Biochemist: The target is a DUF1318 domain-containing protein from a hydrothermal vent metagenome.

Its sequence is: MKAYKLLQPLIFTIFLMFTSLNVQAMTLTEAKEQLATYKVQGKVGEKVNGFLTVIQDRKATRNLVKLINQERLKHYQKIALHNQLTLQEVEDLAGKKVAEKAKKGHYIQQNGQWVKK

The starting binder, a nanobody, is: EVQLQASGGGLVQPGGSLRLSCAASGITDDILIMSWYRQAPGKQREVVATIPVSGGKNYQDSVEGRFTISRDMAKNTVYLQMNSLKPEDTAVYFCNAADFDFDEAEYWGQGTQVTVSS

Predicted complex (target, then binder):
Amino acid sequence: MKAYKLLQPLIFTIFLMFTSLNVQAMTLTEAKEQLATYKVQGKVGEKVNGFLTVIQDRKATRNLVKLINQERLKHYQKIALHNQLTLQEVEDLAGKKVAEKAKKGHYIQQNGQWVKK
Amino acid sequence: EVQLQASGGGLVQPGGSLRLSCAASGITDDILIMSWYRQAPGKQREVVATIPVSGGKNYQDSVEGRFTISRDMAKNTVYLQMNSLKPEDTAVYFCNAADFDFDEAEYWGQGTQVTVSS
């Protein structure tokens, strides 16, 4: 049945394209909206240098961390340039601020170890 | 969001002093750095002094030793003490806050005029 075999490859191709469209890369806006939930669920943690890290390794979590960290880096670089500070100084300030603001259930880094608040 | 209210400008003779104030209100918990900028006529806005929440202070070379930035954490207010003022210090002075949040990266106060003239 030649038509049935042709239909199977086409259906599989369409399904892959459709699932790609349905699971397309997370936008920055979506990442910002989901960040609080990801922190409460223990999917991501806050490093002492003001960047996120992946705690529960999933593709969606890696994408969120990548998007947020890219925007954080741009922001830290802008602050450093405008205020005549080093990037490291700004990263350290941000890391301390995020640790101070961490809520119950969030993972933060203390003395090289992950601590759940 | 953060709102900044700058004040304390005026007319002063060379060698005089002024103290600028910048009060921060609103959601100030995310502020990392507060700074003073100035813009002279026909020039680009430039940073004059910076105070991170860590307390370190940075100054533009032309004002170091004459200007002092300080912070009153209880009042959420940053000051610029300007001593030994020179005509080249004449500018509109702006307060700036840089915070942790990407969407509202920087906040600006309205300018306050400083004029140093005989």

Every structure and binding outcome we discuss is a computational prediction, not a measurement.

Does changing the binder's isoleucine 33 to valine, numbering sequentially along the chain, strengthen its hold on the target?

Structural biologist: Yes, predicted binding is much stronger. In CDR1, Ile33 rests against the target's Ile79, Asn83, Leu85 and Leu93, while valine keeps only Asn83 and Leu85. Fewer contacts don't explain a gain, though the smaller side chain may let its neighbours settle better. This mutant becomes the parent sequence.

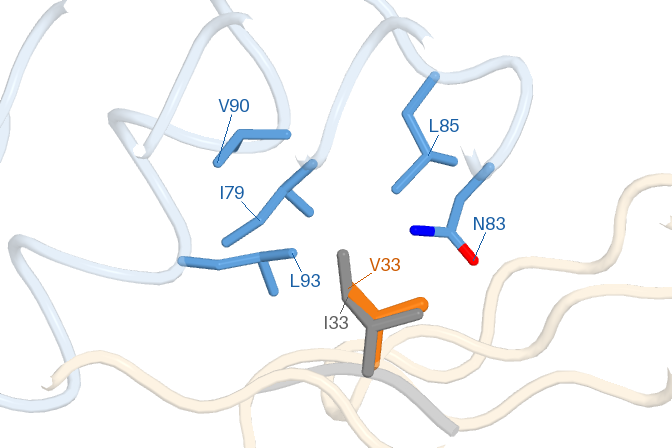
Isoleucine 33 to valine, with the old side chain gray, the new one orange, and target residues including Ile79, Asn83, Leu85 and Leu93 blue. Each close-up shows one of several predicted models, with close polar atoms joined by dashes; the text goes by what most predictions agree on, which may be fewer bonds.

Biochemist: I'm curious whether asparagine 58 to lysine holds the target more firmly than the parent sequence does.

Structural biologist: Yes, more firmly in the model. In CDR2, Asn58 hydrogen-bonds to the backbone of the target's Gln84. Lysine instead lies against Leu85 and forms a salt bridge with Glu89. A longer side chain may suit this spot, though that doesn't establish that its charge matters. The substitution is carried forward.

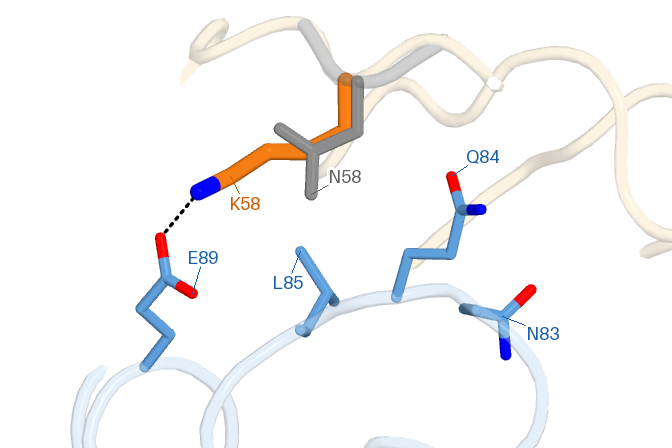
Asparagine 58 to lysine, with the target's Gln84, Leu85 and Glu89.

Biochemist: In the model, do aspartate 30 to serine and aspartate 101 to serine together tighten or loosen the complex?

Structural biologist: They loosen the modelled complex greatly, so neither is kept. Asp30 in CDR1 has a salt bridge to the target's Lys101, whereas serine only grazes Lys97 and Lys101. In CDR3, the binder's residue 101 goes from brushing the target's His75 to making a backbone hydrogen bond with it. Removing negative charges near lysines plausibly hurts, but I can't divide the cost between the substitutions.

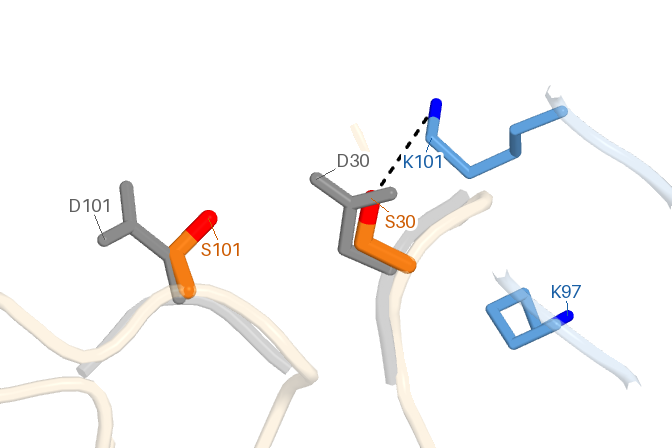
Aspartate 30 to serine and aspartate 101 to serine, with the target's Lys97 and Lys101.

Biochemist: Is the interaction likely to be reinforced by leucine 32 to phenylalanine?

Structural biologist: No, it's predicted to be badly undermined, and leucine stays. Leu32 in CDR1 sits against the target's helix at Leu93, Ala94 and Lys97. The ring keeps the first two and reaches Ile79 and Val90, but leaves Lys97, and the binder's Pro52 comes away from the target's Leu85. I infer that its bulk disturbs the surrounding fit.

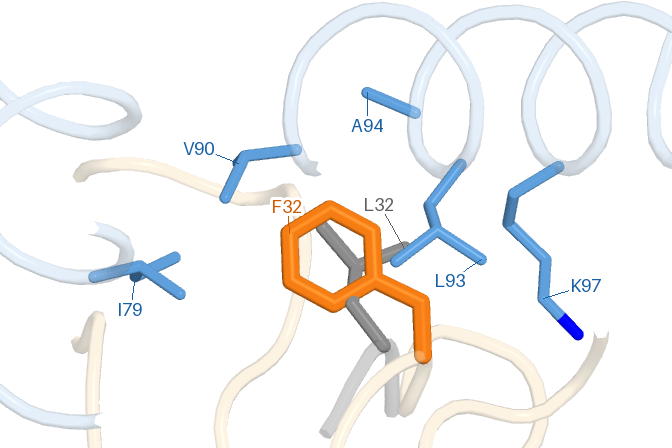
Leucine 32 to phenylalanine, with the target's Ile79, Val90, Leu93, Ala94 and Lys97.

Biochemist: How would aspartate 99 to tyrosine change the binder's engagement with the target?

Structural biologist: It weakens predicted engagement and is dropped. This CDR3 position bonds to the target's His75 through its backbone, which tyrosine also does. Nearby, however, the binder's Phe102 loses its packing against His75, and its Asp103 no longer nestles against the target's Lys32. The large ring may be shifting the loop.

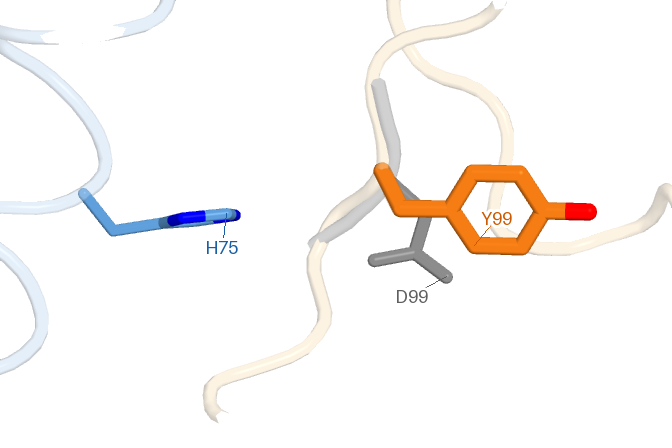
Aspartate 99 to tyrosine, with the target's His75.

Biochemist: Does phenylalanine 100 to leucine strengthen the binder's hold?

Structural biologist: No, computed binding gets weaker, so phenylalanine remains. Phe100 in CDR3 spans the target's Arg72 and Tyr76 on one helix and Ala94 and Val98 on another. Leucine contacts only the second, at Ala94, Lys97 and Val98, and seems too small to bridge them. The binder's Tyr37 also loses a hydrogen bond to the target's Asn83, and its Asp103 loses packing against Lys32.

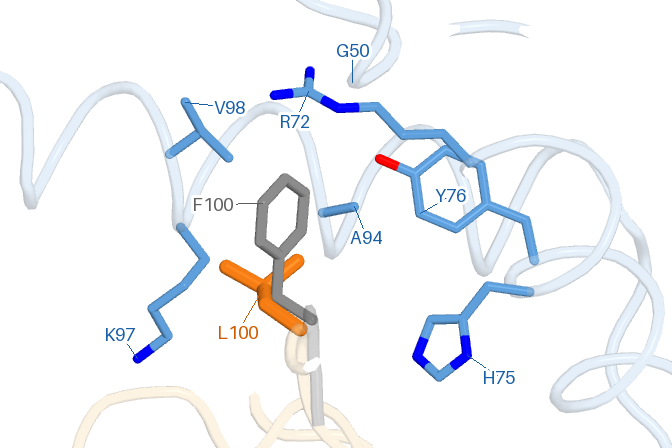
Phenylalanine 100 to leucine, with the target's Arg72, Tyr76, Ala94, Lys97 and Val98.

Biochemist: I wonder whether leucine 32 to phenylalanine with threonine 50 to glutamine leaves the target more firmly bound.

Structural biologist: No, it's predicted to be far less firmly bound, and the parent sequence stands. There, Leu32 meets the target's Leu93, Ala94 and Lys97, while Thr50 in CDR2 hydrogen-bonds to the target's Asn83 backbone and touches Asn83 and Leu85. The mutant can't be placed reliably on the target, so I can't describe its contacts. Phenylalanine already does poorly alone, leaving glutamine's effect unknown.

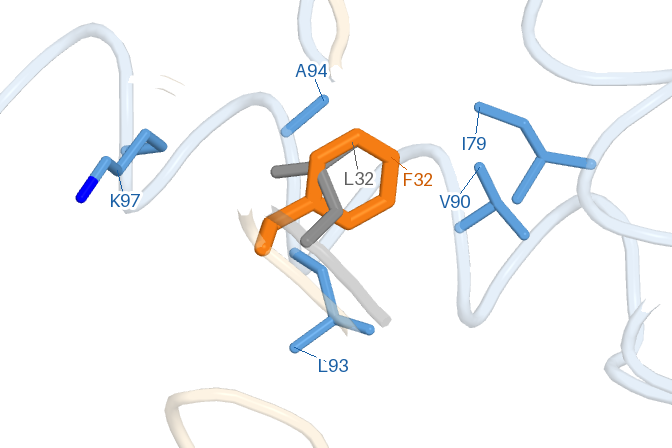
Leucine 32 to phenylalanine, with the target's Ile79, Val90, Leu93, Ala94 and Lys97.

Biochemist: Does aspartate 103 to asparagine tighten or loosen the modelled complex?

Structural biologist: It loosens the modelled complex and isn't kept. Asp103 in CDR3 lies against the target's Lys32 and forms a salt bridge with it. Asparagine is similar in size but neutral, and hardly meets that lysine, which suggests the charge holds this contact together.

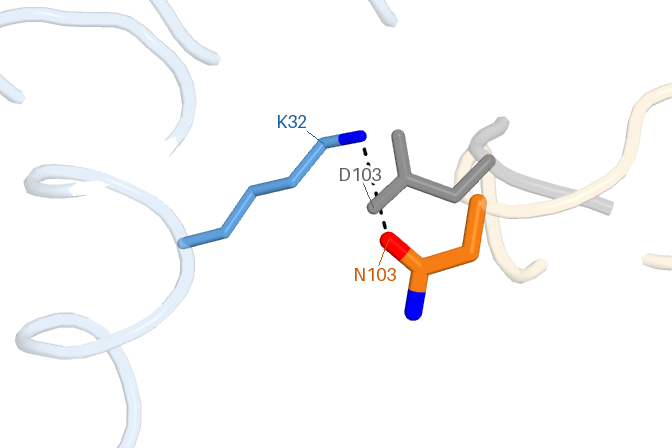
Aspartate 103 to asparagine, with the target's Lys32.

Biochemist: Are valine 33 to threonine and aspartate 99 to glutamate together likely to reinforce the interaction?

Structural biologist: No, they're expected to undermine it, and both are dropped. Threonine trades valine's close contact with the target's Asn83 and Leu85 for glancing ones, and the binder's Thr50 and Pro52 also lose Leu85. Glu99 keeps the backbone bond to the target's His75. A hydroxyl may suit the largely hydrophobic patch around Leu85 poorly, but either substitution could be responsible.

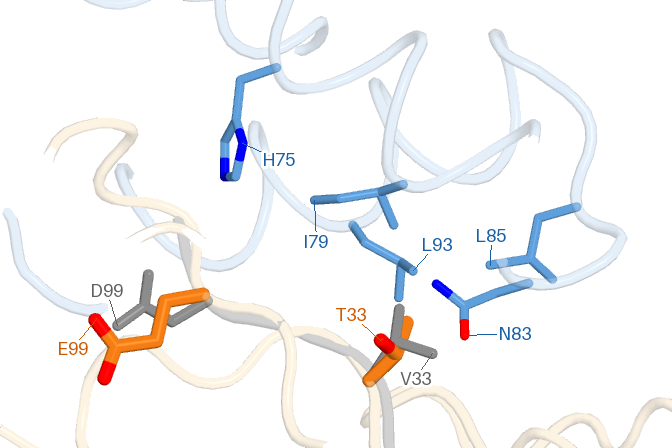
Valine 33 to threonine and aspartate 99 to glutamate, with the target's His75, Ile79, Asn83, Leu85 and Leu93.

Biochemist: How would serine 54 to glycine with aspartate 99 to leucine change engagement?

Structural biologist: The pair strengthens predicted engagement, and both join the parent sequence. The contacts don't show why. Residue 54 in CDR2 still just skims the target's Leu93, and Leu99 retains the backbone bond to His75. The binder even loses Asp30's packing against the target's Lys101 and Glu106's hydrogen bond to the target's His82. The loops may adopt their bound shape more easily, but neither substitution can be credited alone.

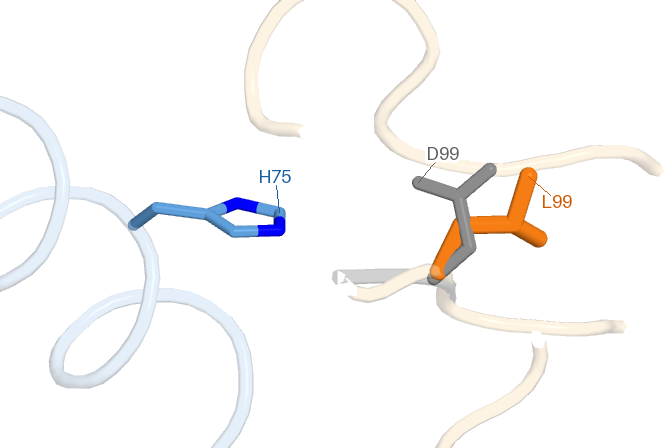
Aspartate 99 to leucine, with the target's His75.

Biochemist: Does lysine 58 to glutamate strengthen the hold on the target?

Structural biologist: No, predicted binding stays roughly where it was, and lysine is retained. Glutamate gives up the contact with the target's Leu85 and the salt bridge to Glu89, putting like charges close together, while the binder's Thr50 gains packing against Asn83. That a charge reversal is tolerated suggests this salt bridge contributes little.

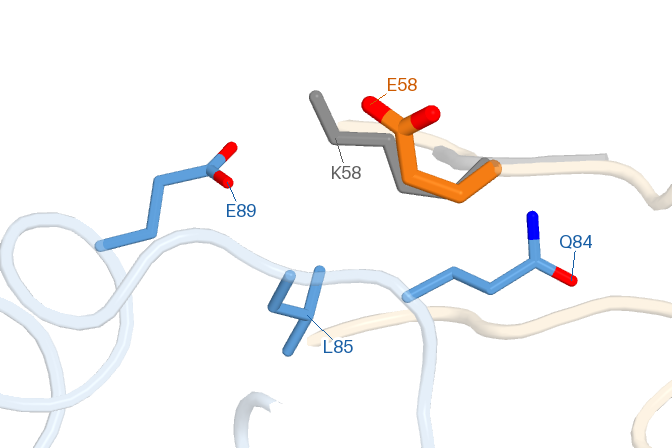
Lysine 58 to glutamate, with the target's Gln84, Leu85 and Glu89.

Biochemist: I'm curious whether alanine 105 to serine binds the target more firmly than the parent sequence.

Structural biologist: No, about as firmly in the model, so alanine stays. Either residue at this CDR3 position only brushes the target's His75, and the added hydroxyl apparently finds no partner there.

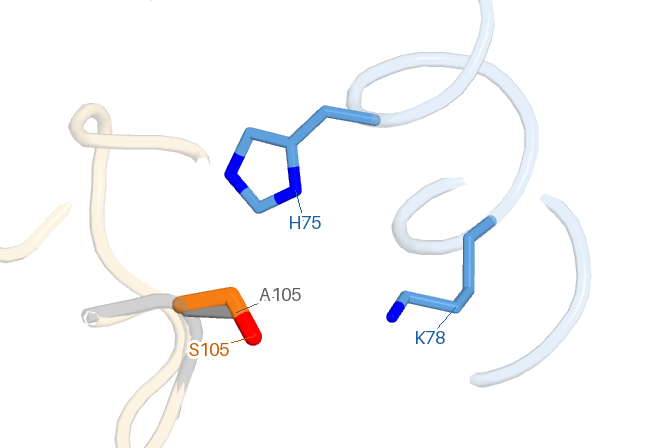
Alanine 105 to serine, with the target's His75 and Lys78.

Biochemist: In the model, does aspartate 103 to glutamate tighten or loosen the complex?

Structural biologist: Neither; the modelled complex is about as tight, and aspartate remains. Glutamate preserves both the packing and the salt bridge with the target's Lys32. Set beside the asparagine mutant, this suggests that negative charge matters more here than length.

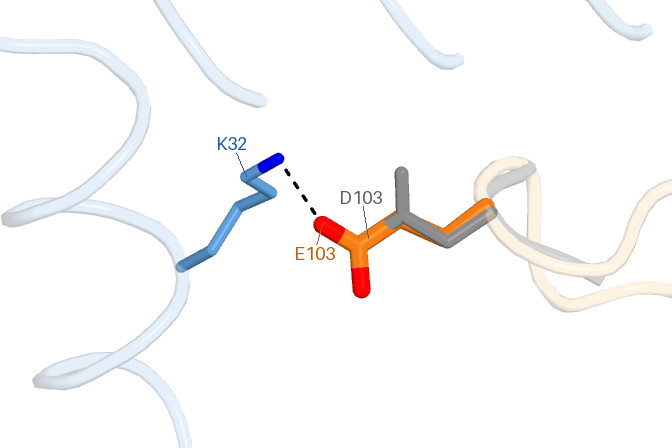
Aspartate 103 to glutamate, with the target's Lys32.

Biochemist: Is the interaction likely to be reinforced by valine 53 to serine?

Structural biologist: No, it's expected to stay much as it is, and the parent sequence is unchanged. Both side chains at this CDR2 position scarcely reach the target's Leu93, so there is probably little hydrophobic contact to lose.

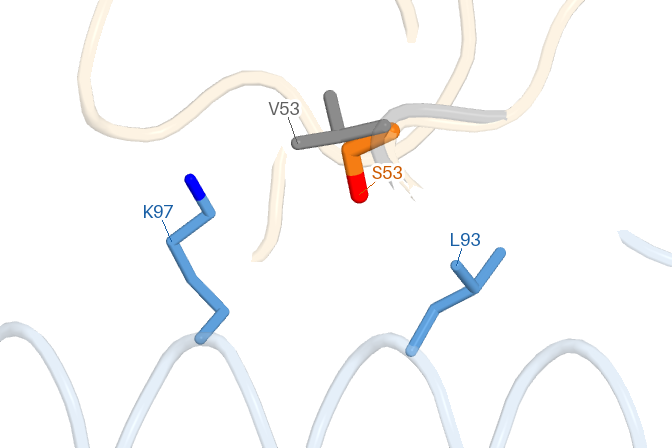
Valine 53 to serine, with the target's Leu93 and Lys97.

Biochemist: How would leucine 32 to isoleucine with glycine 54 to glutamate change engagement?

Structural biologist: They leave predicted engagement about the same, and neither is adopted. Ile32 keeps leucine's contacts with the target's Leu93, Ala94 and Lys97, and Glu54 reaches Lys96 to form a salt bridge that glycine can't. The binder's Val33, Thr50 and Lys58 gain packing against the target's Ile79, Asn83 and Gln84, respectively. But its Phe100 loses Arg72, Tyr76 and a backbone bond to His75, so gains and losses may cancel.

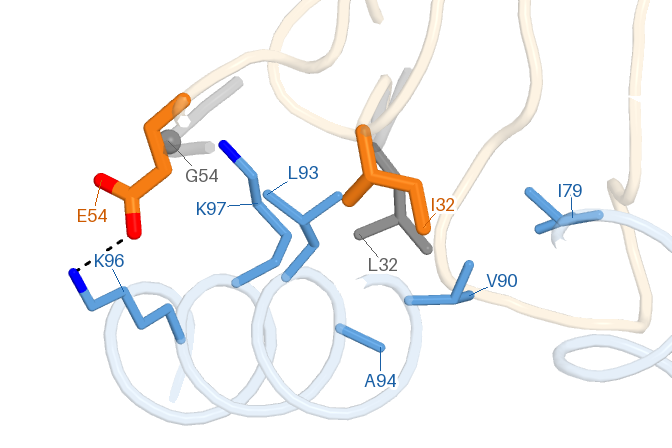
Leucine 32 to isoleucine and glycine 54 to glutamate, with the target's Leu93, Ala94, Lys96 and Lys97.

Biochemist: Does aspartate 101 to tyrosine strengthen the binder's hold?

Structural biologist: No, predicted binding gets much weaker, so aspartate stays. The binder's Asp101 only grazes the target's His75, and tyrosine grazes His75 and Lys101, which doesn't explain so large a loss. Aspartate might support the loop's shape or complement the target's positive charges. Either would fit the earlier double serine mutant.

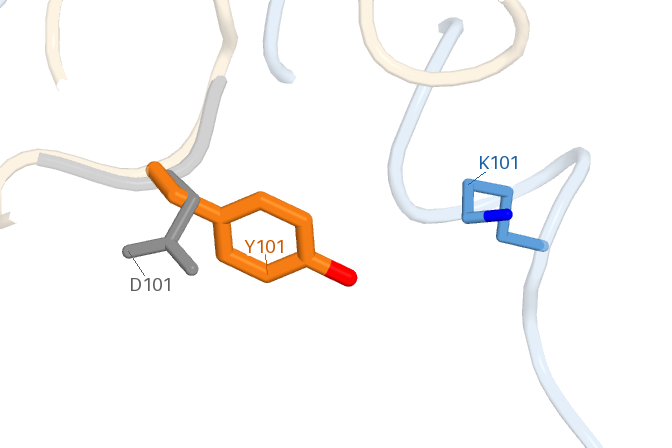
Aspartate 101 to tyrosine, with the target's Lys101.

Biochemist: Which design comes out best overall?

Structural biologist: The one combining isoleucine 33 to valine, asparagine 58 to lysine, serine 54 to glycine and aspartate 99 to leucine. It's predicted to bind far better than the starting nanobody, with a confidently modelled interface.

Its sequence is: EVQLQASGGGLVQPGGSLRLSCAASGITDDILVMSWYRQAPGKQREVVATIPVGGGKKYQDSVEGRFTISRDMAKNTVYLQMNSLKPEDTAVYFCNAALFDFDEAEYWGQGTQVTVSS

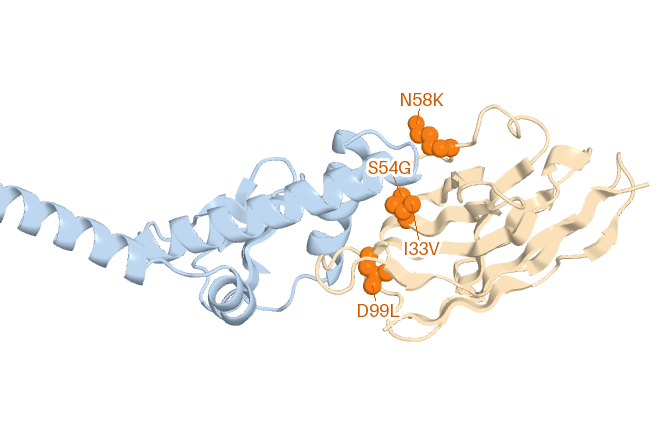
The whole final complex, with the target pale blue, the binder pale orange, and side chains that differ from the start as orange spheres.

Biochemist: What does this target want from a binder?

Structural biologist: The predictions favor a closely fitted hydrophobic centre. That means an aliphatic residue at binder position 32 against the target's Leu93, Ala94 and Lys97, a small nonpolar valine at 33 against Asn83 and Leu85, and phenylalanine at 100 bridging the helices. The binder's Phe102 also lies across the target's Lys32 and the helix from Ile68 to His75, while its Ser35, Tyr37 and Thr50 hydrogen-bond around the target's Asn83, though no mutant isolates their contributions.

Around that centre, the predictions favor acidic binder residues: aspartate or glutamate at 103 for the target's Lys32, aspartate at 101, and probably aspartate at 30 for the target's Lys101. Binder position 58 accepts lysine or glutamate, 53 and 105 tolerate serine, and leucine at 99 does well alongside glycine at 54. The models argue against aromatic rings at 32, 99 or 101, shrinking Phe100, and neutralizing position 103.